The target was an ATP-dependent carboxylate-amine ligase domain protein (ATP-grasp) from Terriglobia.

Target sequence: MTILCIASYEKGHEFLRESKRQGSTVVLLTSLSLRDKAQWPLESIDEVFYMPDDHHHWDLPQTLNAVSYLARTRDFERIVPLDDFDVEVAAALREHLRVPGMGETTARRCASTCACREWARPRPTTFATSWPCG

Starting nanobody, numbered sequentially like the target: QVQLVESGGGLVQAGGTLKLSCAASGSTSGIRDEAWYRQAPGKQRELVASIYFFGSITYADSVKGRFTISKDNAENTLYLRMNSLKPEDTAVYYCKAFVSLRRKFEDYWGQGTQVTVSS

Predicted complex (target, then binder):
């Protein structure tokens, strides 16, 4: 199973370790500004990609384009946010790529934090309004 | 691993054009981001242009509109076309490739190619 992990901030090390321990292929997409200071668990990460960011902020159209590029040669069975700040981006990516999990509309309505993370849910087919995760 | 070899440098008159090449060999499938840097005598190495893994491109302000970065994936070669060259573009030009494979997340650098722009 190939999991795309979304982390605009340095969070989710244990999730990465557990995913790898369970035999998943782990792909990390994280902020370029973290490259030289993050201490990611490299033994648990199969590939890392860096998004150009403005203080951890990612341009959403650019992010959709970047992940669509990666999906040309990879089957992302799951797209998982590693931090509360990533919930909306992960939901938008799932909807854009038709990957199972909480869709953008459901994520926006939930108005909650990490409790709305979706690992293996069927994809909802709704359209969204925004909400903060935290 | 990855070896990078720059070529195409030389002496050129102000206003001239050069095209630099950076041929990558070895385990090139893990190359994610690529860039050209330059270092003038007595100065720190500076970024000239980057291509990110998804094809987005950035340029240093000092070269925008004059320089063009591009990649030929079939040849594993990164290019820098430099137009309207100025004496202040005189530097050693380096290519860089960021590689991301299992347990190997490293930058690789070429040895550089000299560009000299005479007035």
């Amino acid at each position: 199973m190939t999991i795309l992990c979304i982390a605009s901030y340095e969070k989710g090390h244990e999730f990465l370790r557990e995913s790898k321990r369970q035999g998943s292929t782990v792909v990390l997409l994280t902020s370029l500004s973290l490259r030289d200071k993050a201490q990611w668990p490299l033994e648990s990460i199969d590939e890392v990609f860096y998004m150009p960011d403005d203080h951890h902020h990612w341009d959403l159209p650019q992010t959709l384009n970047a992940v669509s590029y990666l999906a040309r040669t990879r089957d992302f069975e799951r797209i998982v946010p590693l931090d509360d700040f990533d919930v909306e981006v992960a939901a938008a990516l799932r909807e854009h790529l038709r990957v199972p999990g909480m869709g953008e509309t459901t994520a926006r309505r939930c108005a909650s934090t990490c409790a709305c993370r979706e690992w293996a849910r069927p994809r909802p087919t709704t359209f969204a309004t925004s909400w903060p995760c935290g | 691993q990855v070896q990078l070899v720059e070529s195409g440098g030389g002496l050129v008159q102000a206003g001239g054009t050069l095209k630099l090449s950076c041929a990558a060999s070895g385990s090139t499938s893990g190359i994610r981001d690529e860039a050209w840097y330059r270092q003038a005598p007595g100065k720190q190495r500076e970024l000239v242009a980057s291509i990110y893994f998804f094809g987005s491109i950035t340029y240093a302000d000092s070269v925008k509109g004059r320089f063009t970065i591009s990649k030929d994936n079939a040849e594993n070669t990164l290019y820098l076309r430099m137009n309207s060259l100025k004496p202040e573009d005189t530097a050693v030009y380096y290519c860089k490739a960021f590689v991301s494979l299992r347990r190997k997340f490293e930058d690789y650098w070429g040895q550089g190619t000299q560009v000299t722009v005479s007035s």

All structures and changes in binding described here were predicted by computation, and none was checked by experiment.

The first variant changed the binder's serine 100 to phenylalanine, arginine 102 to glycine and arginine 103 to glycine, all in CDR3. Predicted binding was far weaker than for the starting design. Phe100 lay along target Asp46, Glu47 and Val48, but lacked the serine's hydrogen bond to the Val48 backbone. The glycines gave up a backbone hydrogen bond with target Asp46 and contact with Glu43, and may have left the loop too flexible.

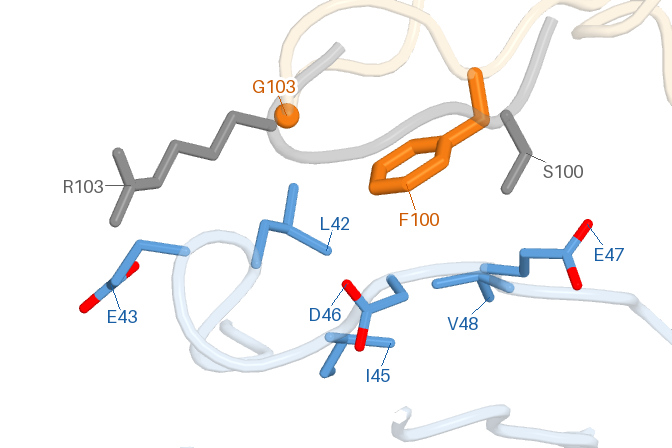
Serine 100 to phenylalanine and arginine 103 to glycine near target Glu43 and Asp46 to Val48, with old side chains gray, new ones orange and target residues blue. Dashes in these pictures mark polar contacts in a single prediction; a bond that most other predictions lack is treated as absent in the text.

Changing serine 56 to asparagine in CDR2, with leucine 101 to isoleucine and arginine 103 to tyrosine in CDR3, was expected to hurt badly. No reliable complex emerged. Ser56 and Leu101 had only grazed the target, so removing the arginine beside its acidic Glu43 was a plausible cause.

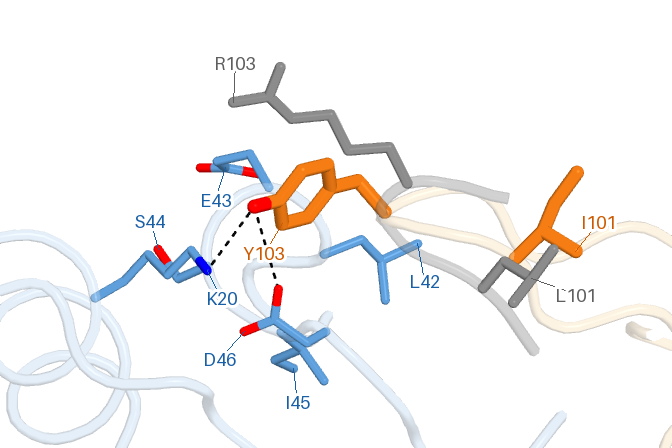
Arginine 103 to tyrosine and leucine 101 to isoleucine, with target Lys20 and Leu42 to Asp46.

Next came phenylalanine 53 to alanine in CDR2 and phenylalanine 98 to tryptophan in CDR3. This was a much poorer predicted binder, again without a dependable pose. Phe53 had filled a hydrophobic patch of target Leu29, Phe49, Ala66, Tyr69 and Leu70, which a methyl group could hardly cover. Tryptophan may also have crowded the space by target Arg35, Val48 and Tyr50.

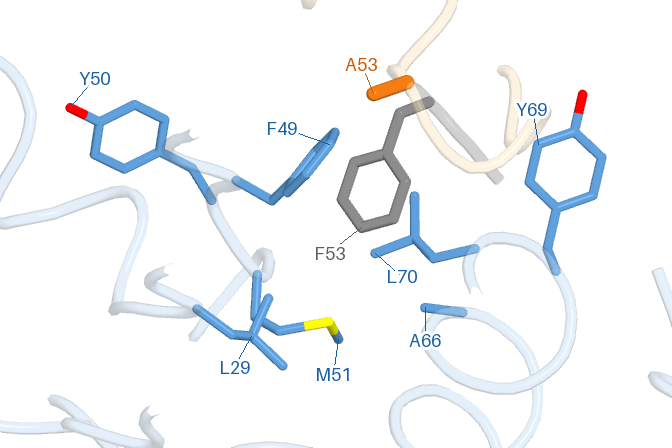
Phenylalanine 53 to alanine, with target Leu29, Phe49, Ala66, Tyr69 and Leu70.

Arginine 32 to glutamate in CDR1, tyrosine 52 to phenylalanine in CDR2 and serine 100 to valine were together predicted to impair binding severely. The binder could not be placed with confidence. Its Arg32 had formed a salt bridge with target Glu47, which glutamate would tend to repel, and valine lacked the hydroxyl that serine could offer the target backbone.

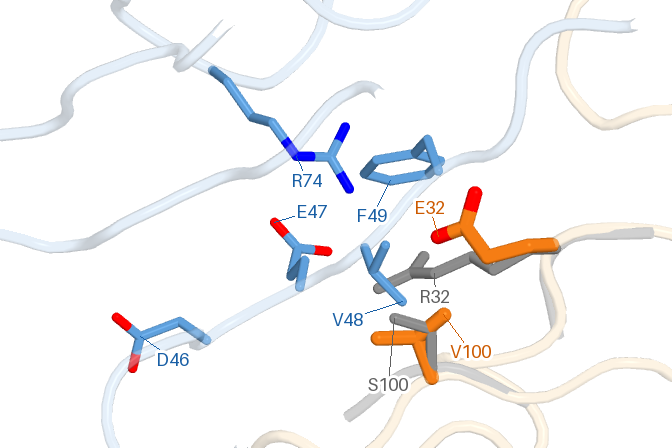
Arginine 32 to glutamate and serine 100 to valine, laid onto the earlier pose beside target Asp46 to Phe49 and Arg74.

With tyrosine 52 to arginine, serine 100 to tryptophan and aspartate 107 to glutamate, predicted binding was far weaker. The pose was too uncertain to show why. The changes put a charge where a ring had met target Pro52, added considerable bulk near Val48, and lengthened the CDR3 acid that had paired with target Arg35.

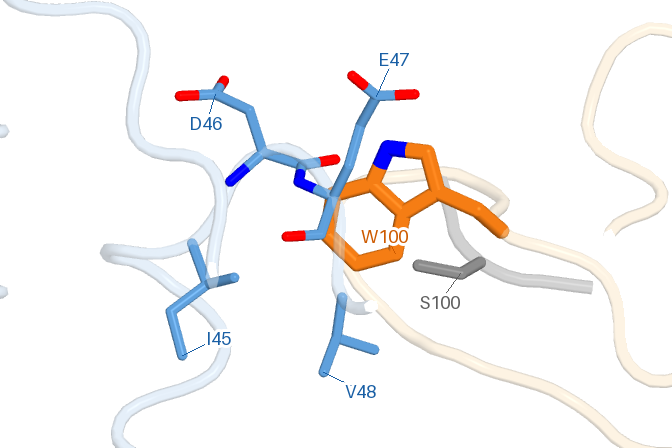
Serine 100 to tryptophan, laid onto the earlier pose beside target Ile45 to Val48.

Tyrosine 52 to leucine, with valine 99 to threonine in CDR3, was predicted to improve binding. Leucine kept the nonpolar contact with target Pro52, while position 99 had no lasting target contact with either side chain. The binder's Arg103 gained contacts with target Lys20 and Asp46, although its Phe98 and Asp107 lost Arg35. The binder may have settled a little differently, but the contacts did not clearly explain the gain. Both changes were kept, making this the best design so far.

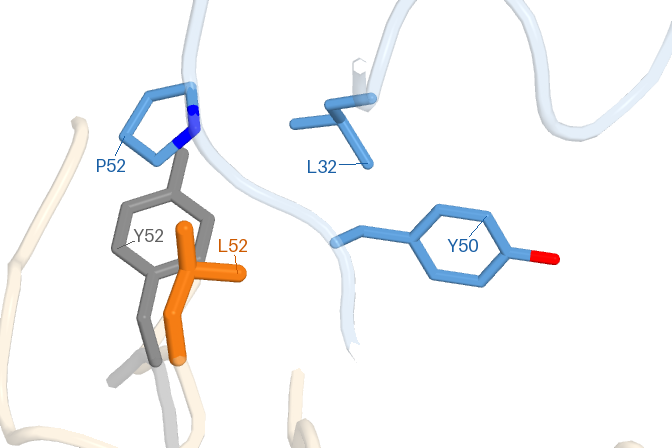
Tyrosine 52 to leucine, with target Leu32, Tyr50 and Pro52.

On that background, arginine 32 to asparagine and arginine 102 to asparagine gave a poorer predicted binder. Asn32 still touched target Phe49 and avoided the like charge of Arg74, but gave up the Glu47 salt bridge. Asn102 lost the backbone hydrogen bond with target Asp46. Two polar links had gone with little to replace them.

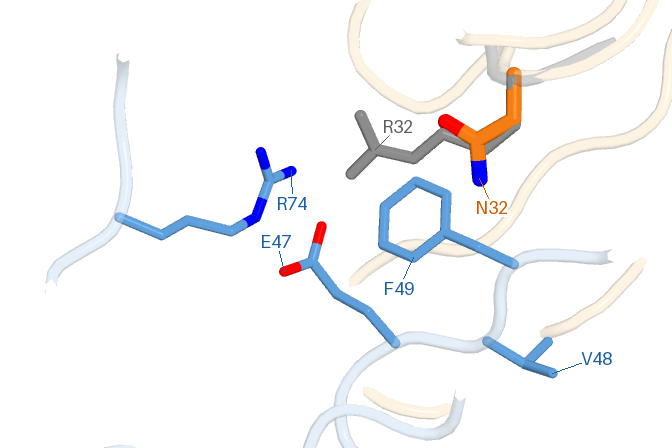
Arginine 32 to asparagine, with target Glu47, Val48, Phe49 and Arg74.

Three CDR3 changes, lysine 96 to serine, arginine 103 to lysine and phenylalanine 105 to proline, were predicted to be very harmful. Ser96 replaced a like-charge encounter with target Arg35 with a hydrogen bond. However, Lys103 kept none of the arginine's contacts, including hydrogen bonds to the target backbone at Glu43 and Asp46, suggesting that charge alone was insufficient. Pro105 reached only Leu42 and Val48 of the target stretch that phenylalanine had covered.

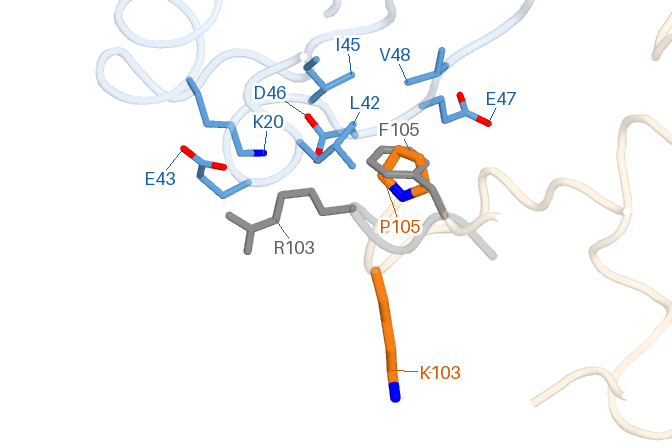
Phenylalanine 105 to proline and arginine 103 to lysine, with target Lys20, Leu42, Glu43 and Ile45 to Val48.

Serine 56 to valine, arginine 103 to tyrosine and phenylalanine 105 to leucine also left predicted binding far weaker than for the best design so far. Val56 made firmer contact with target Gln62, but Tyr103 only brushed Ile45 and Asp46, and Leu105 retained just Val48. The thinner CDR3 interface probably outweighed the gain in CDR2.

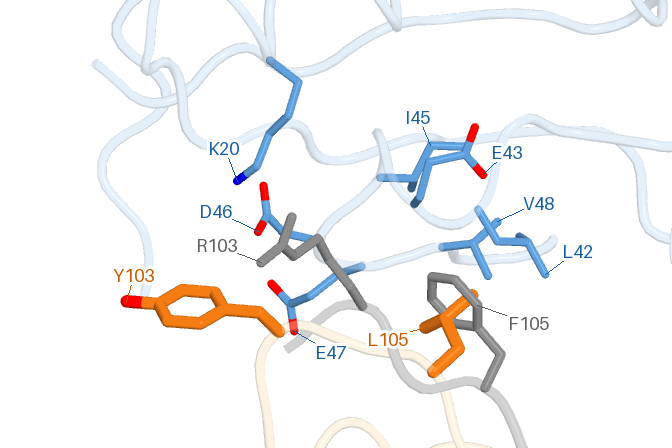
Phenylalanine 105 to leucine and arginine 103 to tyrosine, with target Lys20, Leu42, Glu43 and Ile45 to Val48.

The next variant combined arginine 32 to asparagine, threonine 58 to valine in CDR2 and serine 100 to phenylalanine. It was a better predicted binder, and all three changes were carried forward. Phe100 traded the serine's hydrogen bond for broad contact with target Leu42 and Ile45 through Val48, while Val58 just reached Pro52. The binder's Arg32 salt bridge was gone, but its Arg103 formed one with target Asp46. Phe100 had fared badly alongside the two glycines, so any benefit from it probably depended on the rest of the loop.

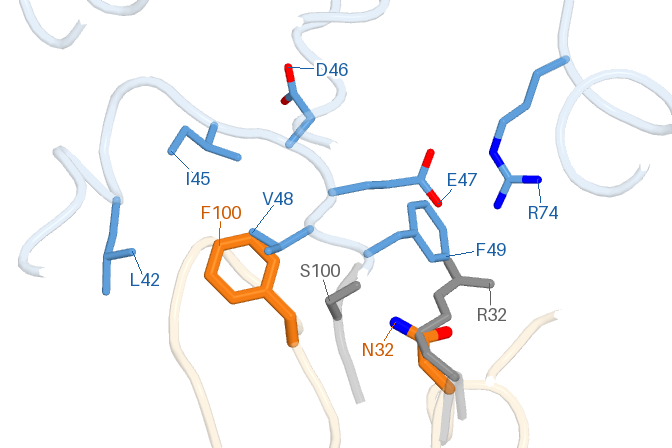
Serine 100 to phenylalanine and arginine 32 to asparagine, with target Leu42, Ile45 to Phe49 and Arg74.

Changing threonine 28 to isoleucine in CDR1 and phenylalanine 100 back to serine was predicted to impair binding greatly. Ser100 regained its hydrogen bond to the target's Val48 backbone but no longer reached Leu42, Ile45 or Asp46, and the binder's Arg103 lost its salt bridge. Position 28 had no persistent target contact before or after, so the missing ring was the likelier cause.

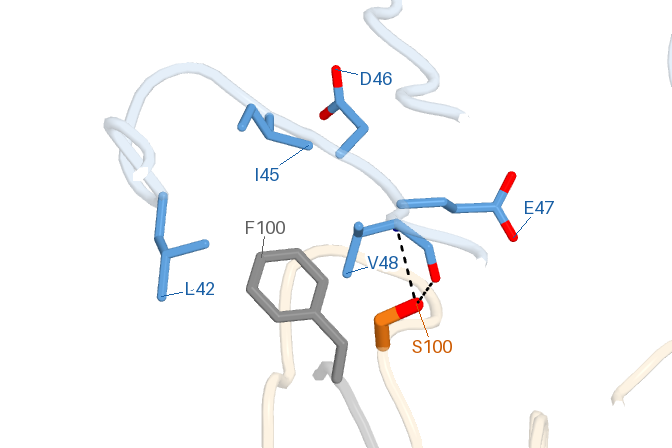
Phenylalanine 100 to serine, with target Leu42 and Ile45 to Val48.

Asparagine 32 to isoleucine and aspartate 33 to phenylalanine in CDR1, with phenylalanine 98 to aspartate, gave weaker predicted binding. Ile32 added contact with target Tyr50. The other two changes swapped roles around target Arg35: Asp98 took over the salt bridge from Asp33, and Phe33 lay against Arg35 and Leu32. The binder's Lys96 also came close to that arginine again. An acid and a ring apparently served less well in these exchanged positions.

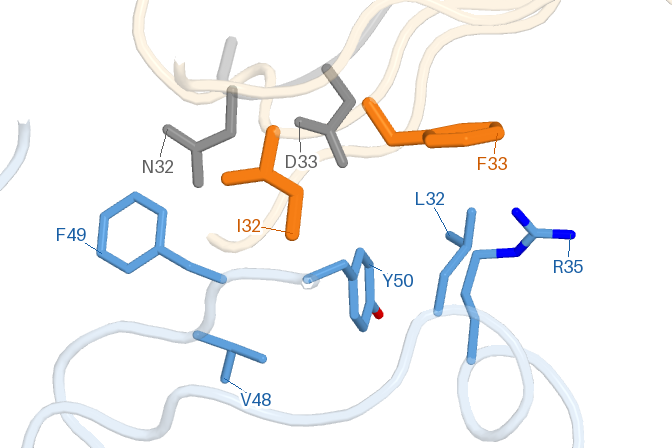
Asparagine 32 to isoleucine and aspartate 33 to phenylalanine, with target Leu32, Arg35 and Val48 to Tyr50.

In CDR2, glycine 55 to aspartate, serine 56 to leucine and isoleucine 57 to lysine were together expected to help, and the variant became the best design so far. Leu56 exchanged a hydrogen bond to target Gln62 for contact with Met51, Pro52 and Gln62. Nearby, the binder's Phe53 gained target Met51 but lost Tyr69, and its Phe54 gained Asn65 but lost Met51. Asp55 and Lys57 made no lasting target contacts, so the added hydrophobic coverage was the simplest explanation, though it was not tested alone.

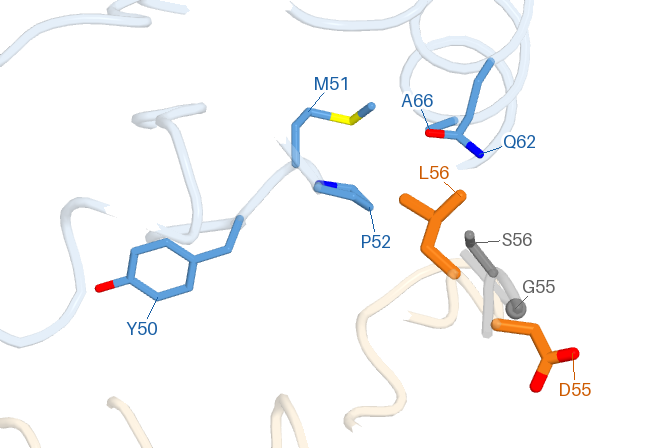
Serine 56 to leucine and glycine 55 to aspartate, with target Tyr50 to Pro52, Gln62 and Ala66.

Aspartate 33 to glutamate, phenylalanine 53 to glycine and phenylalanine 54 to proline made a far poorer predicted binder, with no trustworthy pose. Both CDR2 rings were removed, one from the target's patch around Phe49 and Leu70 and the other from its helix at Asn65, Ala66 and Tyr69. That probably overshadowed any effect of lengthening the acid facing Arg35.

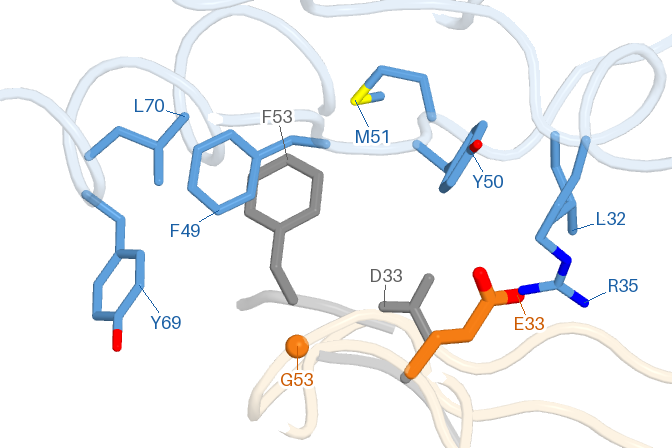
Phenylalanine 53 to glycine and aspartate 33 to glutamate, laid onto the earlier pose near target Arg35, Phe49, Tyr69 and Leu70.

Phenylalanine 53 to valine, phenylalanine 54 to arginine and phenylalanine 98 to tyrosine were expected to hurt greatly. The binder shifted, leaving Val53 only skimming target Tyr69, Arg54 near the like charge of target Arg72, and Tyr98 without a stable contact. Valine seemed too small for the patch, and arginine poorly suited to its neighborhood.

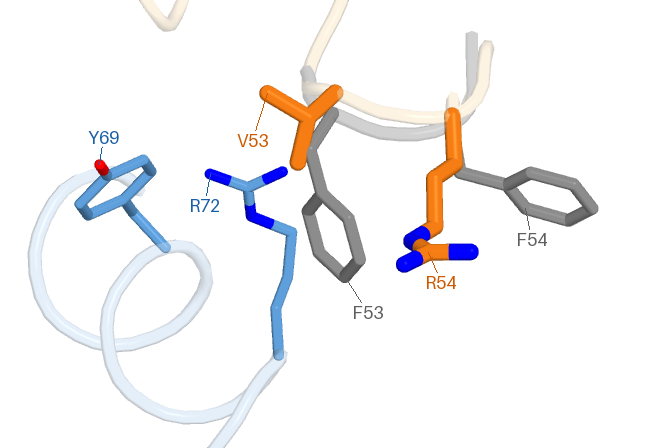
Phenylalanine 53 to valine and phenylalanine 54 to arginine near target Tyr69 and Arg72, with the old binder laid onto the new pose.

After aspartate 33 to proline and phenylalanine 98 to histidine, predicted binding was much weaker. His98 still rested against target Arg35, but Pro33 could not replace the salt bridge to it. The binder's Leu52 and Phe53 also lost contacts while Phe54 gained some, so the loss may have combined a missing charge pair with a disturbed fit.

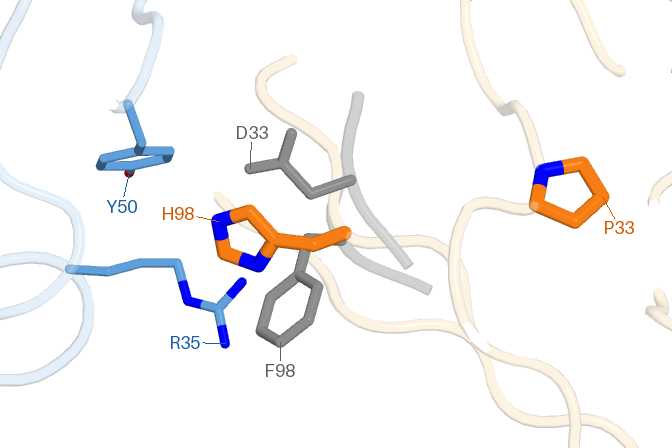
Phenylalanine 98 to histidine and aspartate 33 to proline, with target Arg35 and Tyr50.

Phenylalanine 53 to tryptophan and phenylalanine 100 to lysine were predicted to be strongly harmful. Trp53 reached much the same patch, but the pose shifted and the binder's Leu56 lost target Met51 and Gln62. Lys100 made a salt bridge with target Glu47 and a backbone hydrogen bond with Val48, yet sat near Arg74 and gave up Leu42 and Ile45. The new polar links apparently did not repay the lost nonpolar contact.

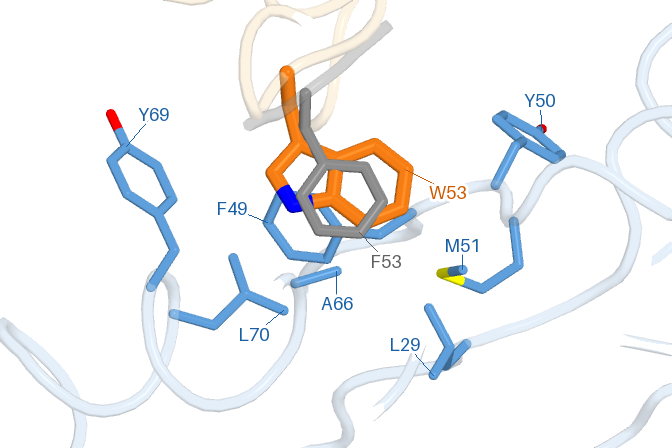
Phenylalanine 53 to tryptophan, with target Leu29, Phe49 to Met51, Ala66, Tyr69 and Leu70.

The best design overall was therefore the one completed by Asp55, Leu56 and Lys57, which also carried Asn32, Leu52, Val58, Thr99 and Phe100. It was a far better predicted binder than the start, with a confidently modelled interface.

Final sequence: QVQLVESGGGLVQAGGTLKLSCAASGSTSGINDEAWYRQAPGKQRELVASILFFDLKVYADSVKGRFTISKDNAENTLYLRMNSLKPEDTAVYYCKAFTFLRRKFEDYWGQGTQVTVSS

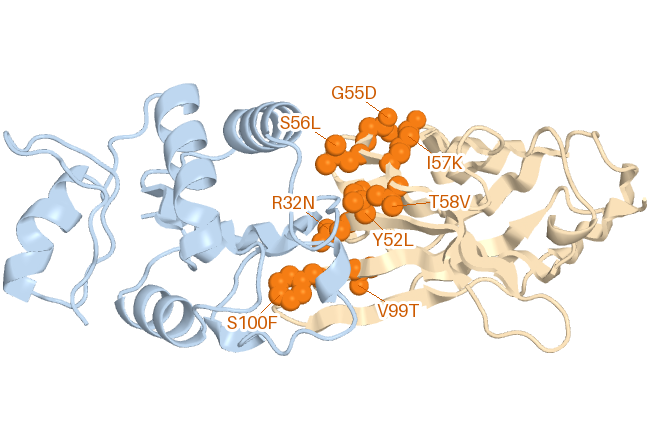
The whole final complex, with the target pale blue, the binder pale orange and side chains that differ from the start as orange spheres.

The predictions favored a binder covering two largely hydrophobic areas, though changes always came in groups and individual preferences remained inferences. In CDR2, they favored phenylalanine at 53 for the target's patch around Leu29, Phe49 and Leu70, another at 54 against Ala66 and Tyr69, and aliphatic side chains at 52, 56 and 58 around target Pro52. In CDR3, they favored phenylalanines at 100 and 105 over target Leu42 and Val48.

Beside those areas, the predictions favored arginine at binder position 103 for target Glu43 and Asp46, and aspartate at 33 with phenylalanine at 98 for target Arg35. The starting salt bridge to target Glu47 appeared dispensable in the design with Phe100. They argued against shrinking or enlarging the binder's Phe53, trimming Phe105, replacing Arg103 even with lysine, or putting positive charges at 54 or 100 in place of the rings.